Side-chain edits in a nanobody designed against a Nocardioides cupin protein

An arginine set among glutamates is the most distinctive residue of this site, a largely β-stranded surface on a cupin domain-containing protein from Nocardioides. A 121-residue nanobody (VHH) was edited against it. All structures and binding changes came from computational prediction of each variant's interface, and none was measured.

Target sequence: MSAKEDGRVDLTRVAAELVGDLGNHASGRTARTIVHGSGLRTVVMALDTGRELADHKAPGPAVLQVLRGELELRWEGEVAVLREGELIPIPDAIHAVHAQTRCAFMLSVALPSA

Starting nanobody sequence: QVQLVESGGGLVQAGGSLRLSCAASGFTFRIIKTHWYRQAPGKEREWVAAISSSGGTTHYADSVKGRFTISRDNAKNTVYLQMNSLKPEDTAVYYCNVFEKRSEFYARHYWGQGTQVTVSA

The two are predicted to dock like this:
């Protein structure tokens, strides 16, 4: 558990823990919700080398921030190659993530009002 | 017009070898990365290997490490997948996926039509 009593989260440690746990999951994926608010959701995910998050579309404006390793964000014939420390707005399109190395990334999504 | 042509597939006995080629033509900008994927009937497409444009950085799926080697001939604009110690579970259509540089952070990617590899017991 990386959450502090005041709600702080050490993202470097979360990323390391999720990457370190990949071998315990047959899917080659681990995830942890960091922020679960009414208007914002933030999740850290890790993927083993070559694993992918299949095509889907974000329910609202979103950003992807790489915490460890290298990954590819793909959509509609386009690809962005991203490394640790880089952030990209997720396109308003069906997209997929491919892990070029063992990686961890944070997804932050603005949620629409109901 | 961009073209990607995979070749080198065929029928081979378990323990045998094949070399696949992915020949690229018609690209306006530099190719910066090539992946090999494979897909068996009724299964999701599986990533196999990747190579950077310089050929200095390669990556492999665990299922093929030590048996497959990806390589590149820049003069021919061709990427190869040398497949040794083949197993029946390697049976699939193999596809190349090529990244053409568009900017500092973005590329376009293209798929070939695939080449069949069949490994008999």
């Amino acid at each position: 558990m990386s959450a502090k009593e005041d709600g702080r989260v050490d993202l470097t440690r979360v990323a390391a823990e999720l990457v370190g746990d990949l071998g315990n999951h047959a899917s080659g994926r681990t995830a942890r919700t960091i922020v679960h608010g009414s208007g914002l959701r933030t999740v850290v995910m890790a993927l083993d080398t070559g694993r992918e998050l299949a095509d889907h579309k974000a329910p609202g404006p979103a950003v992807l921030q790489v915490l460890r390793g290298e990954l590819e964000l793909r959509w509609e014939g386009e690809v962005a190659v991203l490394r640790e420390g880089e952030l990209i707005p997720i396109p308003d399109a069906i997209h997929a993530v491919h892990a070029q190395t063992r990686c961890a990334f944070m997804l932050s999504v603005a949620l629409p009002s109901a | 017009q961009v073209q990607l042509v995979e070749s080198g597939g065929g029928l081979v006995q378990a323990g045998g070898s094949l070399r696949l080629s992915c020949a690229a033509s018609g690209f306006t900008f530099r190719i910066i990365k090539t992946h090999w994927y494979r897909q068996a009937p009724g299964k999701e497409r599986e990533w196999v290997a990747a190579i950077s444009s310089s050929g200095g950085t390669t990556h492999y799926a665990d299922s093929v490490k030590g048996r497959f080697t990806i390589s590149r001939d820049n003069a021919k604009n061709t990427v190869y997948l040398q497949m040794n110690s083949l197993k029946p579970e390697d049976t699939a259509v193999y596809y190349c996926n090529v990244f053409e540089k568009r900017s500092e952070f973005y590329a376009r990617h293209y798929w070939g039509q695939g080449t069949q590899v069949t490994v008999s017991a």

In the starting model, that arginine, target Arg74, was hydrogen-bonded to binder His35, Tyr37 and Asn97. Binder Lys33 formed salt bridges with target Glu70 and Glu72, while framework Trp47 rested against target Thr49, Gly50 and His98. The binder's CDR3 loop ran along target residues 77 to 81, making both backbone and side-chain contacts. This nanobody was the first working design, meaning the best design so far, on which each edit was made and against which it was judged.

Trial 1. As far as predicted binding went, Y106D was strongly detrimental. Tyr106 in CDR3 had lain against target Trp75, Ala80 and Ile88, and with aspartate there the nanobody could not be placed reliably. A short, charged side chain is probably a poor partner for this hydrophobic patch, where it would shed water without gaining a countercharge. The edit was discarded.

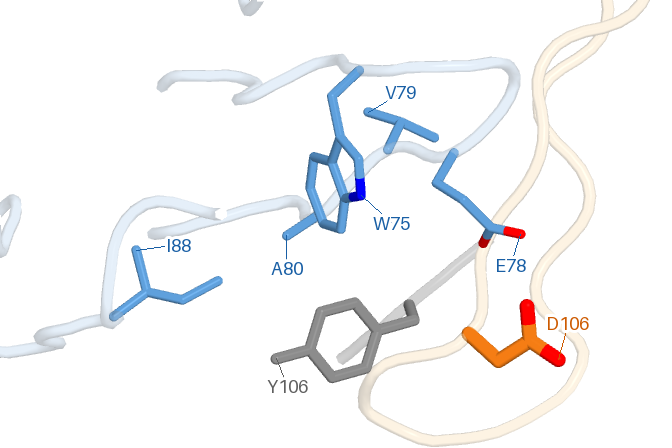
Y106D laid onto the earlier design's pose, with the old side chain in gray, the new one in orange and target residues, including Trp75, Ala80 and Ile88, in blue. Dashes in these pictures mark polar contacts in a single prediction; the text goes by what most predictions agree on, which may be fewer bonds.

Trial 2. Swapped into the working design, H109K was predicted to impair binding severely. His109 in CDR3 had made a main-chain hydrogen bond with target Gly77 and leaned on Gly77, Glu78 and Val79. The variant gave no dependable binding geometry and was dropped. Despite the acidic residues nearby, a long, flexible lysine may fit poorly where the two backbones meet.

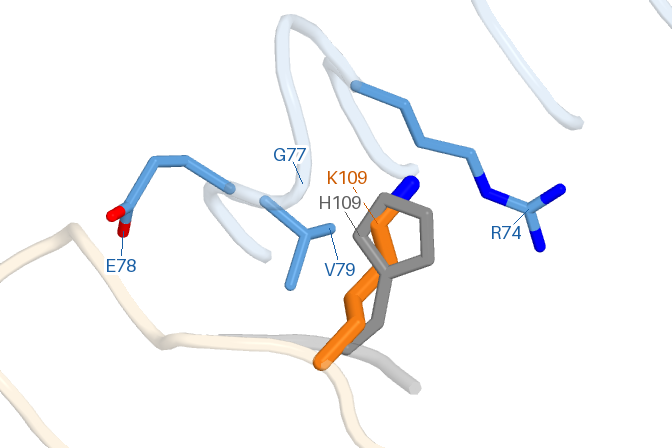
H109K beside target Gly77, Glu78 and Val79.

Trial 3. In modelled binding, the H59W variant was improved. This CDR2 position contacted target Gln100 both before and after the edit, so no new partner accounted for the gain. The larger indole ring plausibly covered the glutamine more fully than histidine had. H59W was carried into the working design.

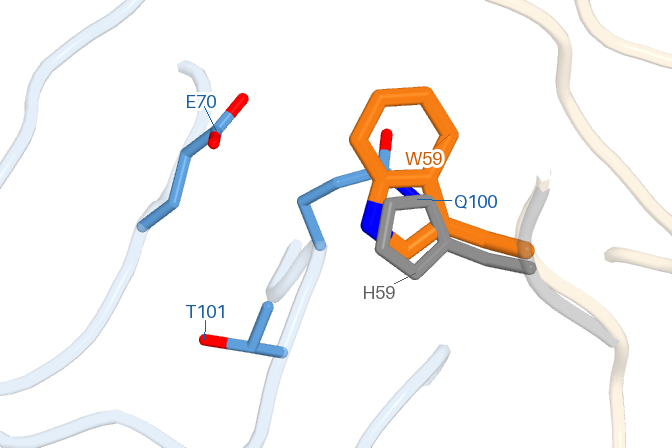
H59W with target Glu70, Gln100 and Thr101.

Trial 4. For predicted binding, A50N was detrimental. Ala50 in CDR2 had only grazed target Gln100, whereas asparagine hydrogen-bonded to it, and binder Trp59 gained contact with target Thr101. Elsewhere, binder Asn97 lost its bond to target Arg74, and binder Phe99 lost contact with Arg74 and Val81. The larger residue may have disturbed a close fit, although these contacts did not establish the cause. Alanine was retained.

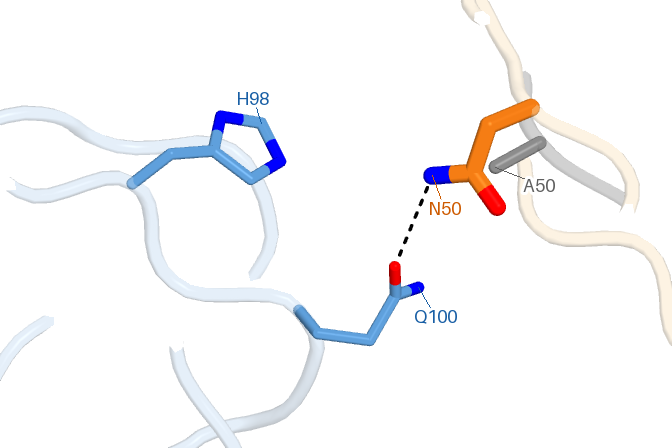
A50N near target His98 and Gln100.

Trial 5. Introduced into the working design, W59Y left computed binding essentially unaltered. Tyrosine preserved the contact with target Gln100, reached Thr101 and hydrogen-bonded to Glu70, while binder Lys33 also settled against Gln100. The additions brought no clear advantage, suggesting that a broad aromatic side chain mattered more here than an extra polar bond. Trp59 stayed.

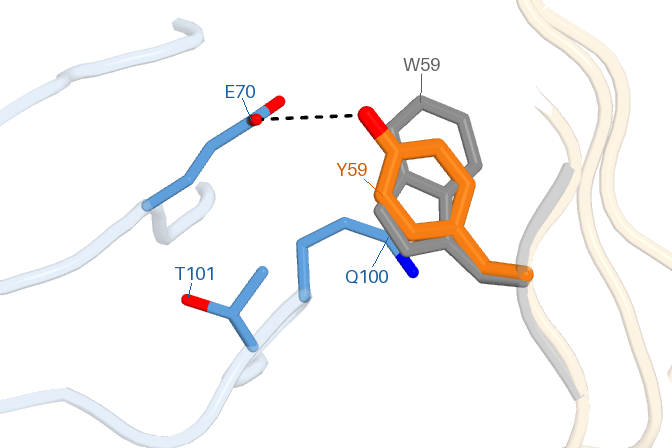
W59Y with target Glu70, Gln100 and Thr101.

Trial 6. In terms of predicted binding, the F105K variant was greatly impaired. Phe105 in CDR3 had merely brushed target Val79, Ala80 and Val81, yet its replacement left no credible model of the complex. Such slight contacts did not explain the loss. The ring may support the conformation of the loop, or a charge may be unwelcome beside these nonpolar residues. The edit was not kept.

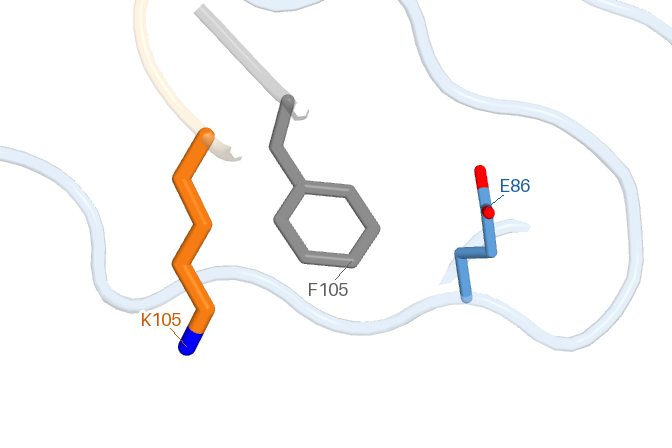
F105K superimposed on the earlier design's pose, with target Glu86.

Trial 7. As far as modelled binding went, N97Y was highly detrimental. Asn97, at the base of CDR3, had hydrogen-bonded to target Arg74, and the tyrosine variant had no well-defined placement. With binder His35, Tyr37 and Phe99 already gathered around that arginine, there was probably little room for another ring. Asn97 was retained.

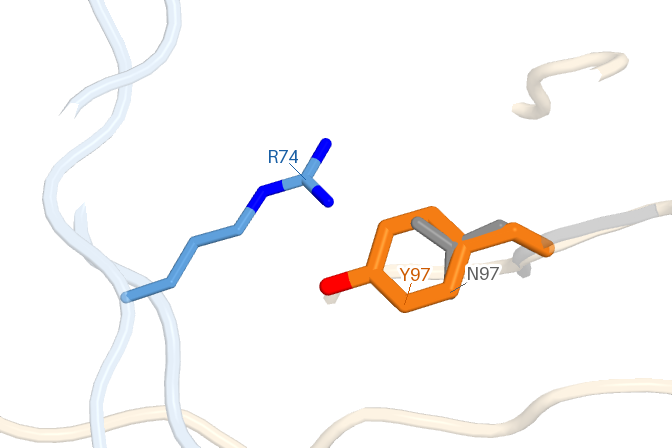
N97Y laid onto the earlier design's pose, with target Arg74.

Trial 8. Placed in the working design, A107L sharply weakened predicted binding. Ala107 in CDR3 had paired backbone to backbone with target Val79, but with leucine the arrangement of the complex became uncertain. Such pairing requires the chains to approach closely, which a bulkier side chain could prevent even beside a hydrophobic partner. The edit was rejected.

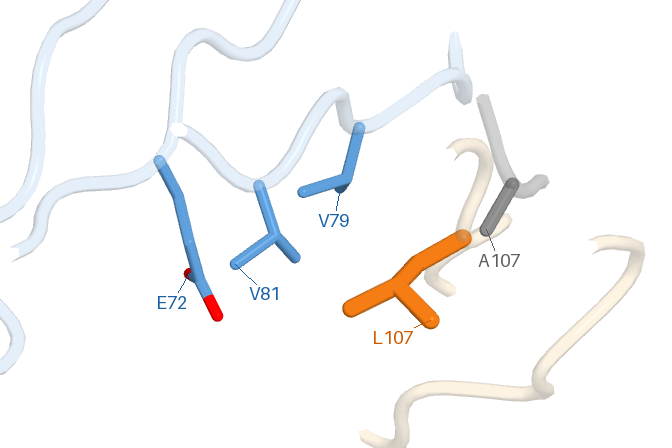
A107L among target Glu72, Val79 and Val81.

Trial 9. In computed binding, the Y106W variant was about unchanged. Tryptophan lay against target Trp75, Ala80 and Ile88, just as tyrosine had. The patch thus appeared to accept another largely nonpolar side chain without rewarding greater ring size. The working design kept Tyr106.

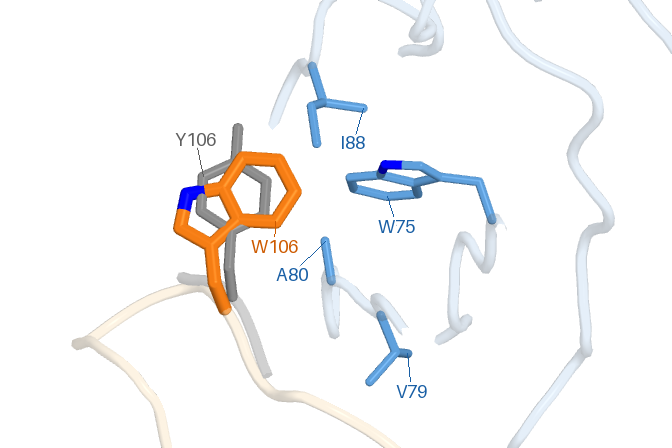
Y106W against target Trp75, Ala80 and Ile88.

Trial 10. For predicted binding, H109S was beneficial. Serine preserved the main-chain bond to target Gly77 but gave up histidine's packing against Gly77, Glu78 and Val79. Binder Asn97 lost its bond to target Arg74, binder Phe99 lost contact with Arg74 and Val81, and binder Asp62 came near the like charge of target Asp48. These changes did not explain the gain, though a small residue may let the backbones pair with less strain. The same Asn97 and Phe99 losses had accompanied A50N, so they were not a reliable sign of harm. H109S joined H59W in the working design.

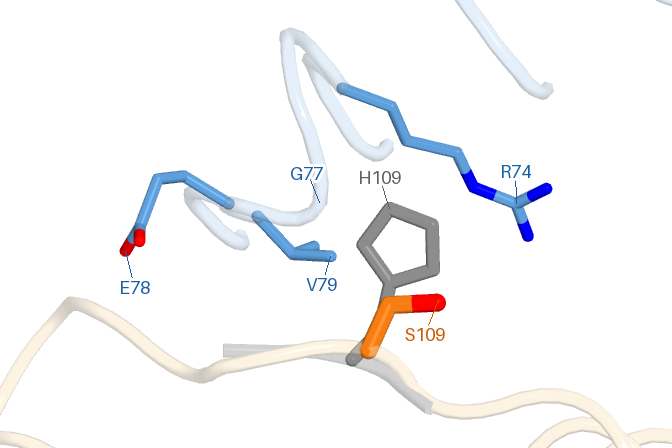
H109S beside target Gly77, Glu78 and Val79.

Trial 11. Swapped into the working design, A50Q was predicted to impair binding heavily. Where alanine had scarcely reached target Gln100, glutamine left the nanobody without a trustworthy placement. Together with the milder setback from asparagine, this suggested a confined space that tolerates longer polar side chains progressively less well. Ala50 stayed.

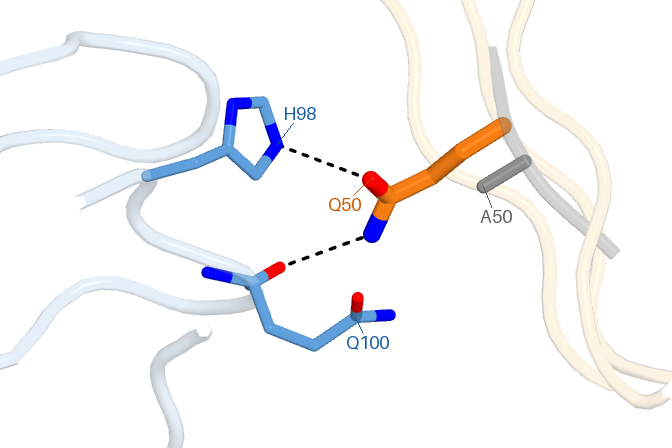
A50Q near target His98 and Gln100.

Trial 12. In modelled binding, the F99W variant was severely impaired. Phe99 in CDR3 had rested on target Glu72 and Val79 in the working design, and no reliable complex emerged with tryptophan. Unlike position 59, this central position probably lacked space for an indole ring. The edit was discarded.

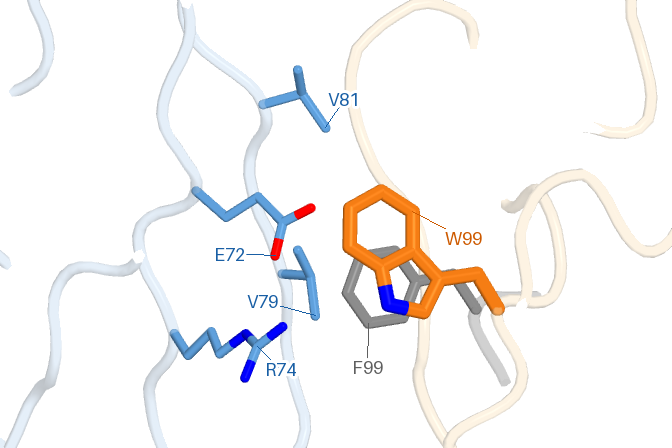
F99W with target Glu72, Arg74, Val79 and Val81.

Trial 13. As far as predicted binding went, S109T was roughly neutral. Threonine kept the main-chain pairing with target Gly77, added a side-chain hydrogen bond to that residue's backbone and touched Val79. Binder Phe99 regained target Arg74 and Val81, while binder Arg108 lost its bond to the Glu76 backbone and its contact with Gly77. Gains and losses may have cancelled, and either small hydroxyl residue seemed to suit the position. Ser109 was retained.

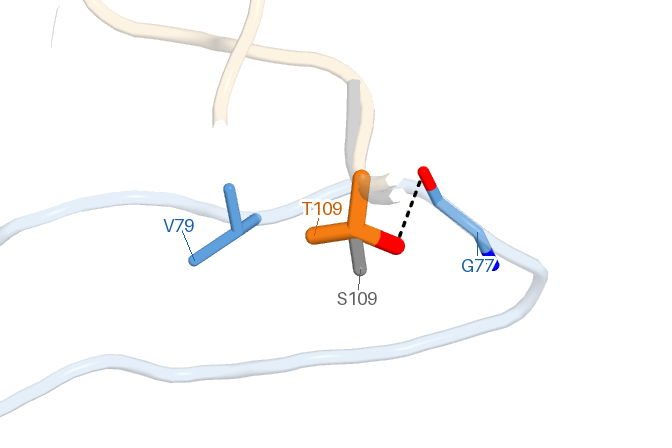
S109T beside target Gly77 and Val79.

Trial 14. Introduced into the working design, W59V greatly reduced computed binding. Tryptophan had lain against target Gln100, whereas valine made only glancing contact with it and with Thr49. Binder Arg108 also lost its contacts with target Glu76 and Gly77, but that had happened without penalty in the previous trial. The likelier cause was that valine, though hydrophobic, lacked the reach and flat face to cover Gln100. Trp59 stayed.

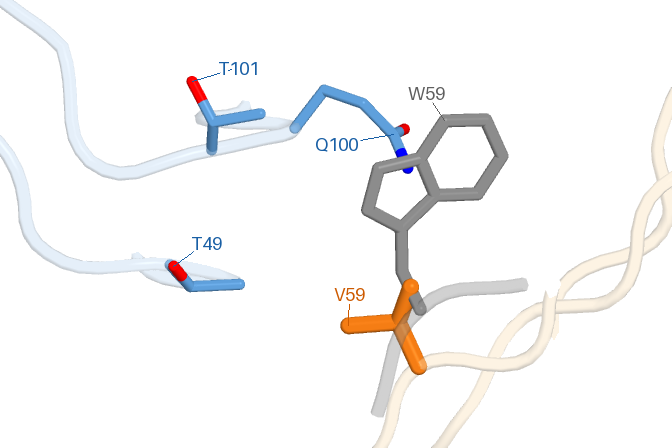
W59V with target Thr49, Gln100 and Thr101.

Trial 15. In terms of predicted binding, the R108N variant was strongly impaired. Arg108 in CDR3 had formed a salt bridge with target Glu78, hydrogen-bonded to the backbone of Glu76 and touched Gly77. The variant could not be positioned with confidence and was dropped. Asparagine is shorter and uncharged, and presumably could not engage this acidic turn in the same way.

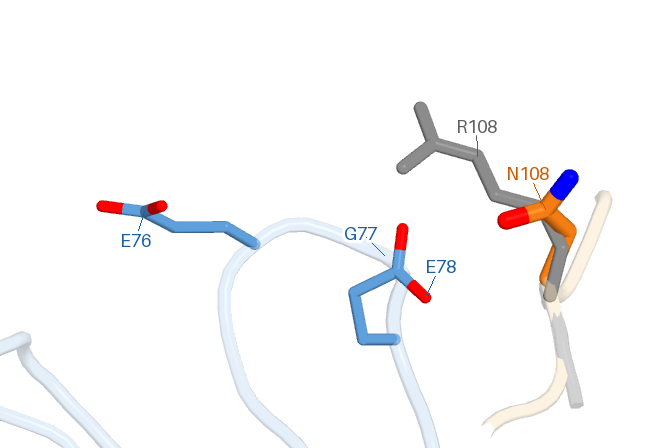
R108N superimposed on the earlier design's pose, with target Glu76, Gly77 and Glu78.

Trial 16. For modelled binding, Y106I was beneficial. Isoleucine stayed against target Trp75 and Ala80 and exchanged the contact with Ile88 for one with Glu78. Binder His35 lost its hydrogen bond to target Arg74, and binder Tyr37 its packing against target Glu52. Considered alongside aspartate and tryptophan, the result suggested that this patch needed nonpolar surface, and that a compact, branched side chain fitted more snugly than a ring. Y106I was carried forward.

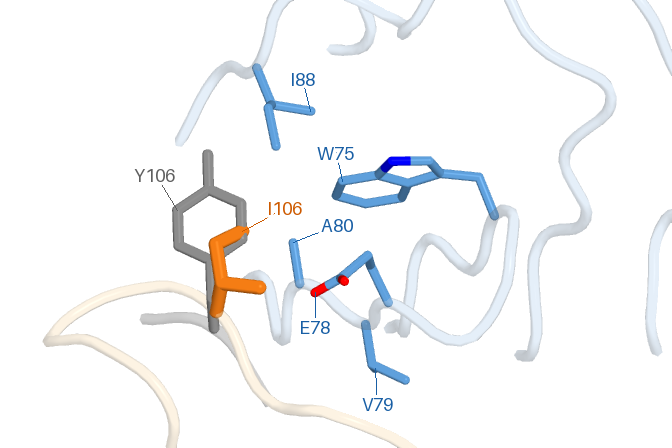
Y106I with target Trp75, Glu78, Ala80 and Ile88.

Trial 17. Placed in the working design, F105Y made little difference to predicted binding. Tyrosine, like phenylalanine, only skimmed target Val79, Ala80 and Val81, and binder His35 recovered its bond to target Arg74. Tolerance of tyrosine but not lysine was consistent with a role for the ring in shaping CDR3, though it did not prove one. Phe105 was retained.

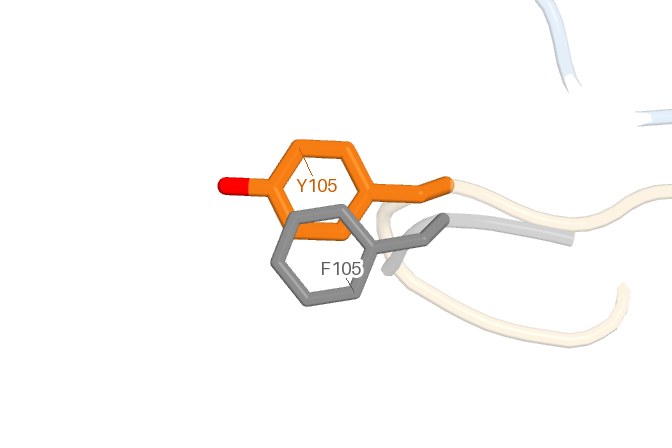
F105Y, with no target residue close enough to be drawn.

The best design overall was H59W+Y106I+H109S. Its predicted binding was far better than that of the starting nanobody, and its interface was modelled with confidence.

Final nanobody sequence: QVQLVESGGGLVQAGGSLRLSCAASGFTFRIIKTHWYRQAPGKEREWVAAISSSGGTTWYADSVKGRFTISRDNAKNTVYLQMNSLKPEDTAVYYCNVFEKRSEFIARSYWGQGTQVTVSA

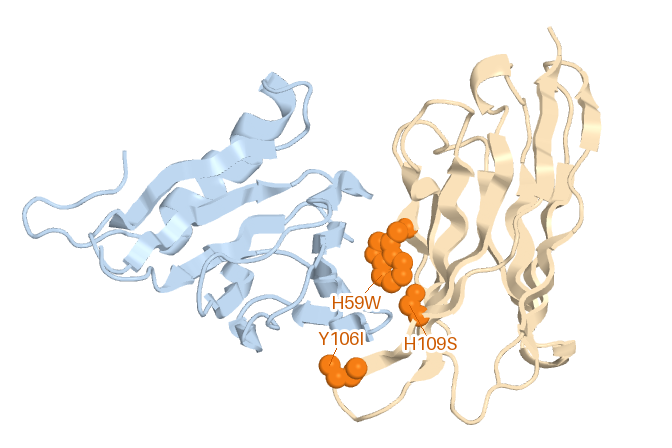
The whole final complex, with the target in pale blue, the binder in pale orange and the side chains that differ from the start as orange spheres.

Taken together, the predictions favored a binder that complemented the target's glutamates and brought CDR3 close against its backbone. In the final model, binder Lys33 paired with target Glu70 and Glu72, and binder Arg45 with Glu52, although it also lay near the like charge of target Arg74. Binder His35 hydrogen-bonded to Glu72, binder Tyr37 bonded to Glu52, Arg74 and His98, and binder Trp47 covered Thr49, Gly50 and His98. These binder positions were never edited, so their preferences remained untested.

Among the edited positions, the predictions favored tryptophan or tyrosine at 59 over target Gln100, phenylalanine at 99 against Glu72 and Val79, and an aromatic ring at 105. They also favored a hydrophobic residue at 106 against target Trp75 and Ala80, with isoleucine the best of those tried, and arginine at 108 for target Glu78. Where the backbones paired, alanine was preferred at 107 and serine or threonine at 109. The changes to avoid were added bulk at 50, 97, 99 or 107, the charged residues tried at 105, 106 and 109, a small aliphatic residue at 59, and loss of the long, positive side chain at 108.